# Side-chain requirements of a minibinder directed at a siderophore-interacting protein

The binder covers a largely helical surface of the siderophore-interacting protein from Chitinophaga costaii. One helical segment offers small side chains and accessible backbone, a second presents hydrophobic residues beside acidic ones, and loops border both.

Target sequence: MPRGKEIYKRNFACHMVIGDETSLGTALSIKAETEKHDRNFASIFELDDHEVLRELKLYGSHTTKNTAHKLTEQLDTLIKEGTIDPTATAFYITGNGATLQAVRQRLKQSGVANNQIVAQTYWIAGKKGL

Starting sequence of the 86-residue minibinder: NKREELKKNLKKVRKDEKKFPKNVQKLIKRFDKEVKSKKFKKIPISLARAAVSLFQYLGEYAGDNKELEKAIKKVIDIIEDIIEKR

Predicted structure:
């Protein structure tokens, strides 16, 4: 239930968006929130138009479309390098269902708890109270 | 006439563009140029999807401005229709 979201907001040092071009709004919202609260922001995007990322100043990792296995390989690399601490990170997974499933499985294999993973556009829904 | 309706609503959104982060303003301008070009129907799908995501994000900046909120929703609807038909 949405109540679990309170935990990841309060206590995680890093907030990571993993998605595609449909995730850009979510990523910008989360990045702005991390800046307000002096938290770290990270991202991996699966998209072909990398110019969009540069224009939005979303300088994280990226892969081309239809390369979900490369997306999980990049995630693994960031964890192994110590760039991302999986025990201190909230993960926001958006995009197509196949990508979501692959990333979720990989995070669970890496010991990431279910309450660290947001697999929906919950943030955007809360912001739609415009 | 989807193009003309899109132009109209983009103009309404851009009236308030100073409220938006500068990096988003640049991408809105890039998208606006594509809408006005003769190649409008051939806008890359990834750019159109990025635009939808960005306009959804811009809804956060509408506040109580109902006219801006309506224009943003109209832009999104039109772009999504364009994407679906391609």
């Amino acid at each position: 239930m949405p109540r679990g979201k309170e935990i990841y907001k309060r206590n995680f040092a890093c907030h990571m968006v993993i998605g595609d071009e449909t995730s850009l709004g979510t990523a910008l919202s989360i990045k702005a929130e991390t800046e307000k609260h002096d938290r770290n922001f990270a991202s991996i995007f699966e998209l072909d138009d990398h110019e969009v990322l540069r224009e939005l100043k979303l300088y994280g990792s990226h892969t081309t479309k239809n390369t979900a296995h490369k997306l999980t390989e990049q995630l693994d690399t960031l964890i192994k390098e110590g760039t991302i601490d999986p025990t201190a990170t909230a993960f926001y997974i958006t995009g197509n269902g196949a990508t979501l499933q692959a990333v979720r499985q990989r995070l669970k294999q890496s010991g990431v708890a279910n309450n660290q993973i947001v697999a929906q556009t919950y943030w955007i829904a809360g912001k739609k109270g415009l | 006439n989807k193009r003309e309706e899109l132009k109209k609503n983009l103009k309404k959104v851009r009236k308030d563009e100073k409220k938006f982060p500068k990096n988003v303003q640049k991408l809105i301008k890039r998208f606006d140029k594509e809408v006005k070009s003769k190649k409008f129907k051939k806008i890359p799908i990834s750019l159109a999807r990025a635009a939808v995501s960005l306009f959804q994000y811009l809804g956060e900046y509408a506040g109580d401005n109902k006219e801006l909120e309506k224009a943003i929703k109209k832009v999104i609807d039109i772009i999504e229709d364009i994407i679906e038909k391609r």

Initially, binder helix 3 lies along the target segment from Glu21 to Ser29, while helix 2 meets target Asp49, Glu55 and Leu56. Each variant is compared with its parent sequence, the best design up to that point. All structures and outcomes are computational predictions, untested by experiment.

## 1. L47R

Binder Leu47, in helix 3, has no persistent contact with the target. Replacing it with arginine increases predicted affinity greatly, and the mutation is kept. Arg47 forms a salt bridge with target Asp49, while binder Lys26 replaces Arg30 as the partner of target Glu55. The gain probably comes from placing a positive charge within reach of this acidic patch.

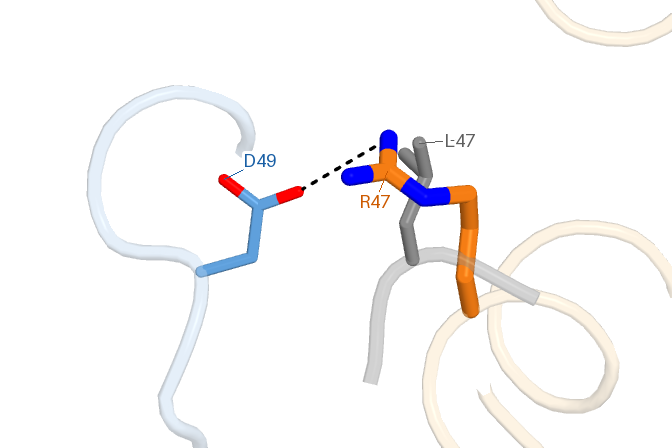
L47R beside target Asp49, with the old side chain in gray, the new one in orange and the target in blue. Throughout, dashed lines are the polar contacts of just the one model drawn; the description keeps to bonds found in a majority of the models.

## 2. L27Q, A50I and E80K

Binder Leu27 (helix 2) rests against target Glu55 and Leu56, Ala50 (helix 3) grazes target Glu21 and Leu24, and Glu80 (helix 4) has no stable partner. The combination is predicted to be neutral and is set aside. Gln27 hydrogen-bonds to target Glu55, and Ile50 fits against target Glu21, Leu24 and Val52. Loss of the salt bridge from binder Lys26 may offset these gains.

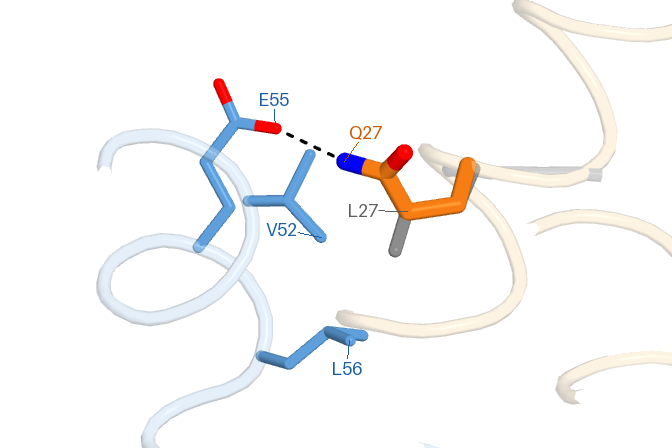
L27Q with target Val52, Glu55 and Leu56.

## 3. S46Y and E80Y

Tyrosines replace binder Ser46, which touches target Glu21 from helix 3, and the unengaged Glu80. The variant underperforms in silico and is discarded. Tyr46 reaches target Asp49 as well as Glu21, and Tyr80 meets target Gly129. These added contacts do not explain the decline, although a bulky ring may be poorly accommodated between carboxylates.

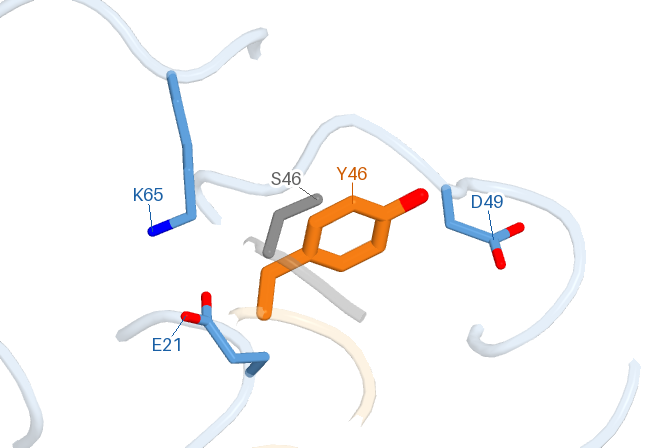
S46Y with target Glu21, Asp49 and Lys65.

## 4. G59L

Binder Gly59 lies in helix 3 without engaging the target. With leucine here, predicted affinity is essentially unchanged, and the parent sequence stands. Leu59 also finds no partner, suggesting a position outside the interface.

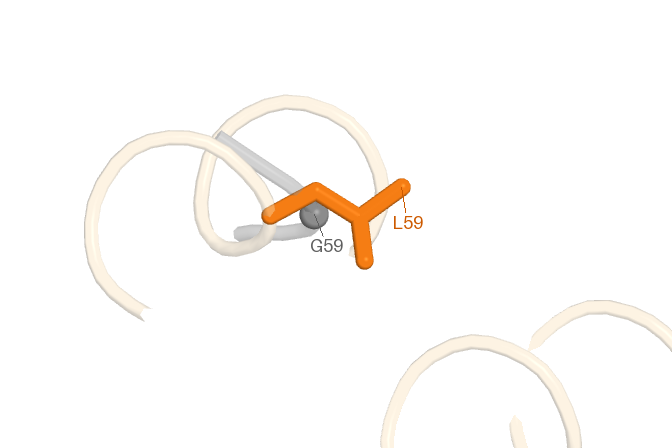
G59L, with no target residue near enough to draw.

## 5. A50L, S53F and Y57Q

Alongside the lightly engaged Ala50, two central residues of binder helix 3 change. Ser53 hydrogen-bonds to the backbone of target Thr22, Leu24 and Gly25, and Tyr57 covers target Gly25, Leu28 and Ser29. The variant is far inferior by the score and is dropped. No reliable binding mode emerges. Phenylalanine plausibly cannot fit where serine approaches the backbone so closely, but its effect is not isolated.

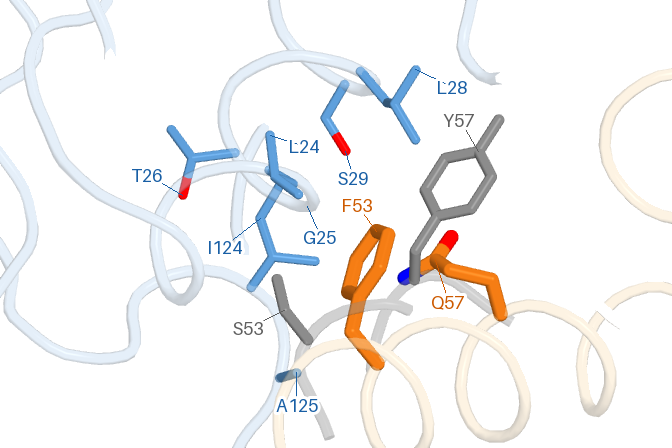
S53F and Y57Q with target residues including Leu24, Gly25, Leu28 and Ser29.

## 6. Q56V

Binder Gln56, in helix 3, only brushes target Tyr122. Valine is predicted to be deleterious and is not adopted. It makes no lasting target contact, though so small a loss hardly explains the result. The modest helix propensity of this β-branched residue may contribute.

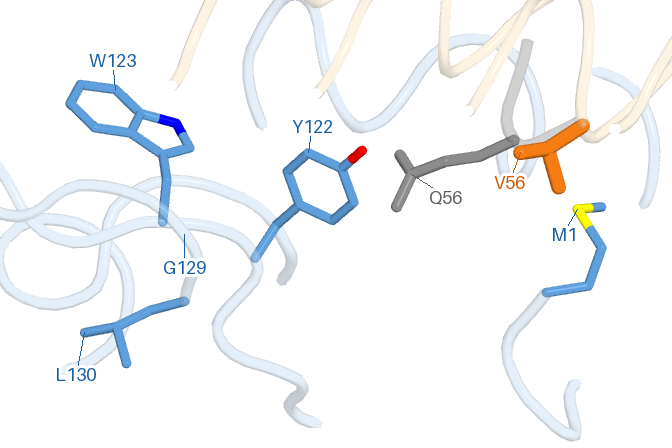
Q56V with target residues including Tyr122, Trp123 and Leu130.

## 7. V52A, E80K and D81K

Binder Val52 (helix 3), Glu80 and Asp81 (helix 4) all lack stable target contacts. The triple variant outperforms the parent sequence in silico and replaces it. Lys80 leans on the target's C-terminal Leu130, Ala52 grazes that residue, and binder Arg49 gains a hydrogen bond to its backbone. Lys81 remains free, and binder Arg30 takes target Glu55 back from Lys26. Less bulk and more positive charge may together accommodate the target's chain end.

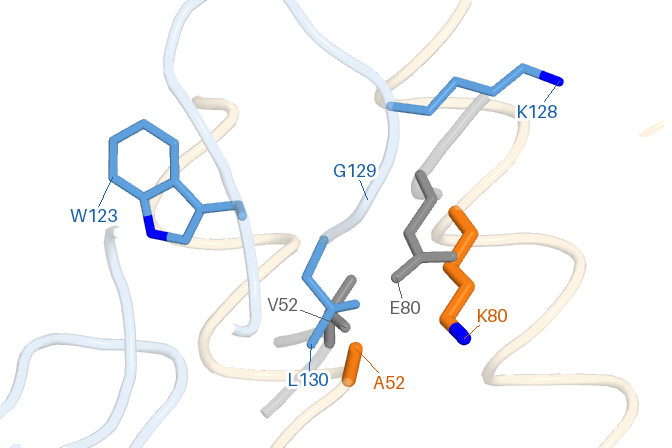
E80K and V52A with target Trp123, Lys128, Gly129 and Leu130.

## 8. V24T, R49M and Y57R

Binder Val24 (helix 2) lightly touches target Leu28 and Leu56. Arg49 (helix 3) forms a salt bridge with target Glu21 and contacts Thr22, Trp123 and Leu130, while Tyr57 covers the target helix around Gly25. Predicted affinity decreases sharply, so all three mutations are rejected.

Thr24 has no regular partner, Met49 loses the salt bridge and target Leu130, and Arg57 no longer touches target Ser29. Losing both the polar bonds of arginine and the flat ring of tyrosine is a likely cause.

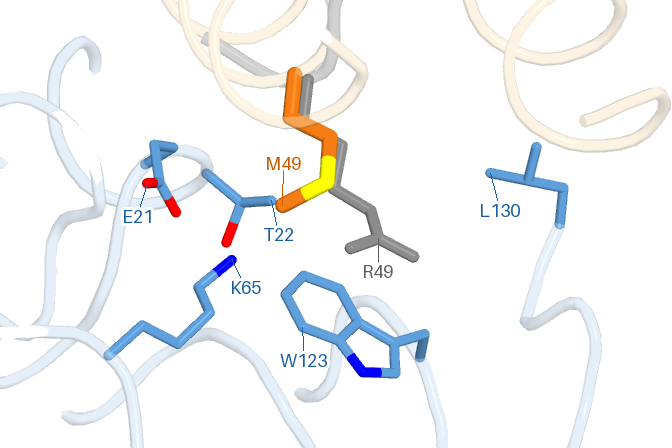
R49M with target Glu21, Thr22, Lys65, Trp123 and Leu130.

## 9. S53F, Y57Q and R86Q

Binder Ser53 and Tyr57, both seated on the target helix around Gly25, change together with the unengaged terminal Arg86. Predicted affinity is much lower, and the parent sequence is retained. Again the binder cannot be placed with confidence. Since Ala50 is intact here, the two mutations shared with variant 5 are the probable cause.

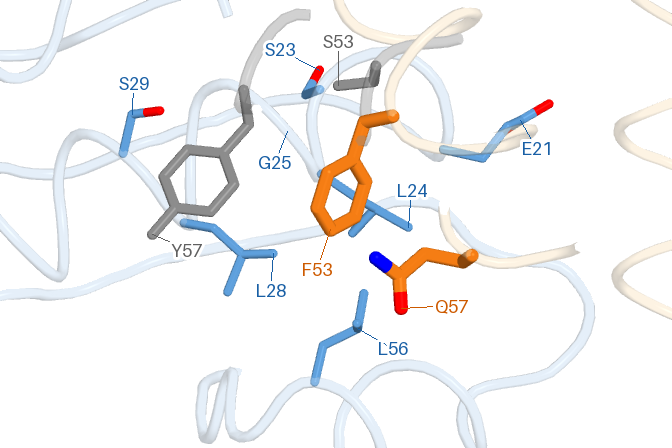
S53F and Y57Q with target residues including Ser23, Leu24, Gly25 and Leu28.

## 10. E84P

Binder Glu84, near the end of helix 4, lies against target Lys128. The proline variant is inferior by the score and is not kept. That contact disappears, as does the hydrogen bond from binder Arg49 to target Leu130. Proline lacks an amide hydrogen and may distort the helix where it meets the target's tail.

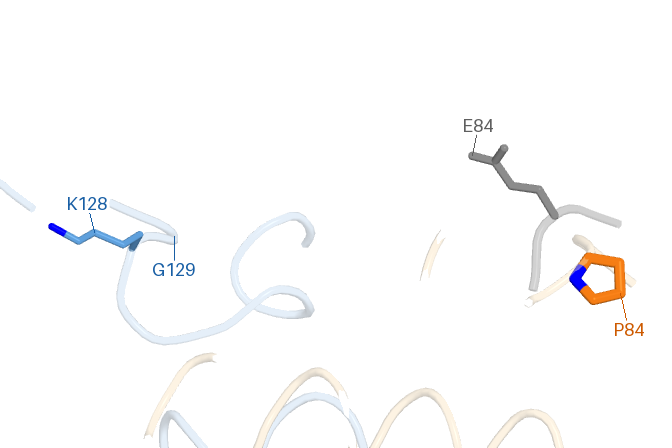
E84P with target Lys128 and Gly129.

## 11. R49Q and E60F

In binder helix 3, Arg49 links target Glu21, Thr22, Trp123 and Leu130, and Glu60 hydrogen-bonds to target Ser29. The pair is predicted to be strongly deleterious and is discarded. Gln49 retains only target Thr22, while Phe60 trades the hydrogen bond for contact with target Pro2 and Arg3. Together with variant 8, this suggests that position 49 needs arginine's reach and polar tip, although neither variant tests it alone.

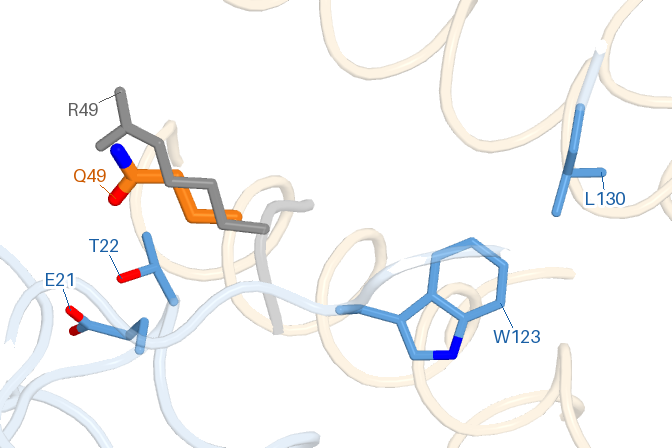
R49Q with target Glu21, Thr22, Trp123 and Leu130.

## 12. A50R, A52L and E60Q

Binder Ala50 skims target Glu21 and Leu24, Ala52 skims target Leu130, and Glu60 bonds to target Ser29. The variant is about equal by the score, leaving the parent sequence in place. Arg50 pairs with target Asp49 and contacts Leu24 and Val52. However, Leu52 loses touch with the target, Gln60 only grazes it, and binder Arg49 loses its hydrogen bond to target Leu130. Gains and losses appear to cancel.

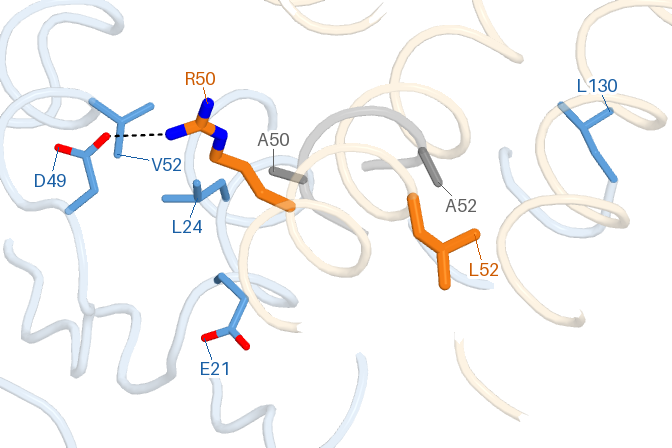
A50R and A52L with target Glu21, Leu24, Asp49, Val52 and Leu130.

## 13. L27Q and Y61F

Binder Leu27 now touches only target Leu56, and Tyr61, in helix 3, has no consistent partner. The two mutations are predicted to be beneficial and enter the parent sequence. Gln27 preserves the Leu56 contact and adds a hydrogen bond to target Glu55, whereas Phe61 stays unengaged. Elsewhere, binder Ser46 bonds to target Asp48, and Arg49 gives up its salt bridge to target Glu21, which thus appears dispensable. Glutamine seems suited to this mixed polar and hydrophobic edge, though it also occurs in the neutral variant 2.

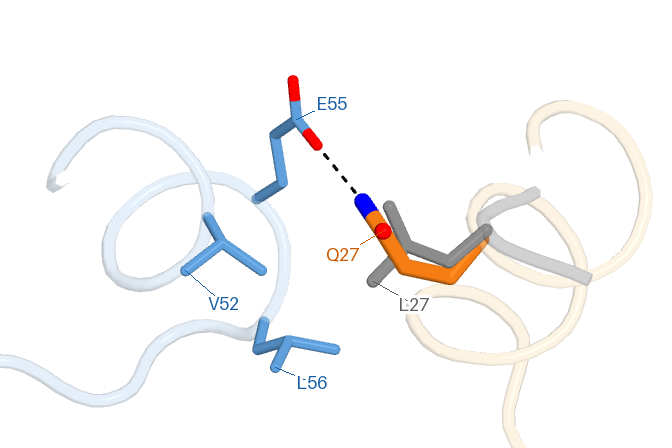
L27Q beside target Val52, Glu55 and Leu56.

## 14. L54V

Binder Leu54, in helix 3, sits against target Leu56. Shortening it to valine is predicted to be neutral, and leucine stays. Val54 keeps the contact, so a smaller hydrophobic residue apparently suffices.

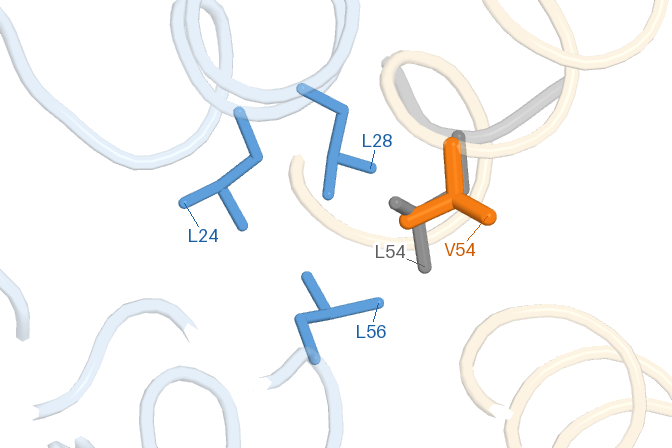
L54V with target Leu24, Leu28 and Leu56.

## 15. Q27L and Y57Q

Binder Gln27 engages target Glu55 and Leu56, and Tyr57 spans target Gly25, Leu28 and Ser29. This variant underperforms severely in silico and is rejected. Leu27 loses the hydrogen bond, Gln57 misses target Ser29, and binder Asn23 releases target Leu56. Because earlier parent sequences tolerate Leu27, removal of the aromatic ring probably accounts for much of the decline.

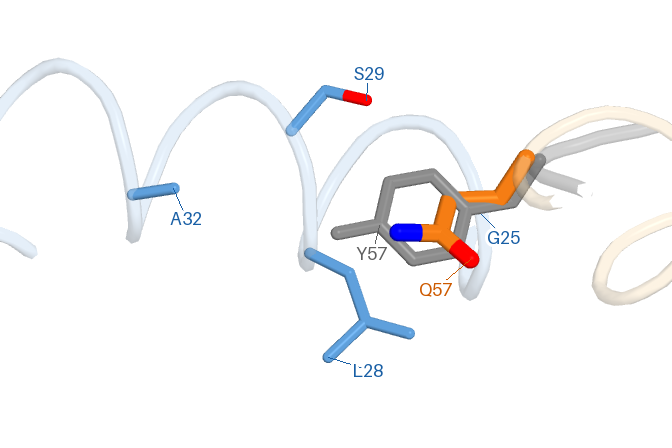
Y57Q with target Gly25, Leu28, Ser29 and Ala32.

## 16. N23Y, A52E and L54Q

Binder Asn23 (helix 2) hydrogen-bonds to the backbone of target Leu56, which binder Leu54 also touches, and Ala52 brushes target Leu130. Predicted affinity is far lower, and the variant is dropped. No dependable complex is obtained, so the cause is uncertain. Added bulk and polarity around target Leu56, or negative charge near the target's C-terminus, could each contribute.

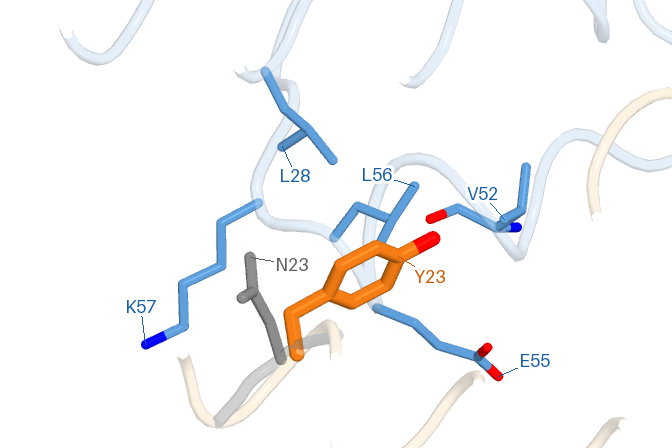
N23Y laid onto the parent sequence's pose, with target Leu28, Val52, Glu55, Leu56 and Lys57.

## 17. G59E

Binder Gly59, still without a target partner, becomes glutamate. The variant performs comparably in silico and is not adopted. Like leucine, glutamate makes no sustained contact, consistent with a tolerant position.

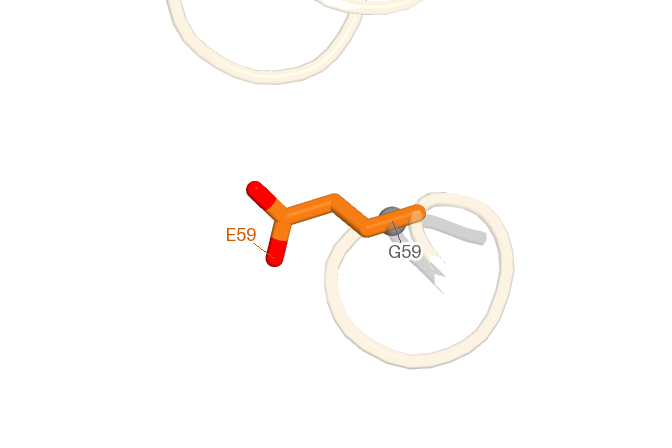
G59E, with no target residue within drawing range.

## What the predictions favor

The best design is variant 13, which carries L27Q, L47R, V52A, Y61F, E80K and D81K. It is far superior to the starting design by the score, and its interface is confidently predicted.

Final sequence: NKREELKKNLKKVRKDEKKFPKNVQKQIKRFDKEVKSKKFKKIPISRARAAASLFQYLGEFAGDNKELEKAIKKVIDIIKKIIEKR

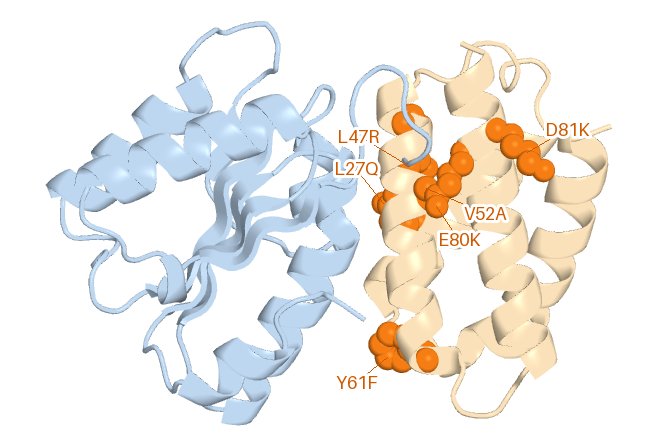
The final complex, with the target in pale blue, the binder in pale orange and side chains that differ from the start as orange spheres.

The predictions favor an interface carried by binder helix 3, with a small hydrogen-bonding Ser53 against the target backbone, an aromatic Tyr57 over target Gly25, and a long Arg49 reaching target Trp123 and Leu130. Arg47 gives the clearest individual gain, although its salt bridge to target Asp49 is not among the final contacts.

Around this core, they favor binder Asn23, Gln27 and Arg30 as polar partners for target Glu55 and the Leu56 backbone, with leucine or valine at binder position 54. Near the target's tail, binder Ala52, Lys80 and Lys81 are favored as a group. They disfavor valine at binder position 56, proline at 84 and paired tyrosines at 46 and 80. The largest predicted losses accompany combinations that enlarge Ser53, replace Arg49 or Tyr57, or disturb Asn23, Ala52 and Leu54 together.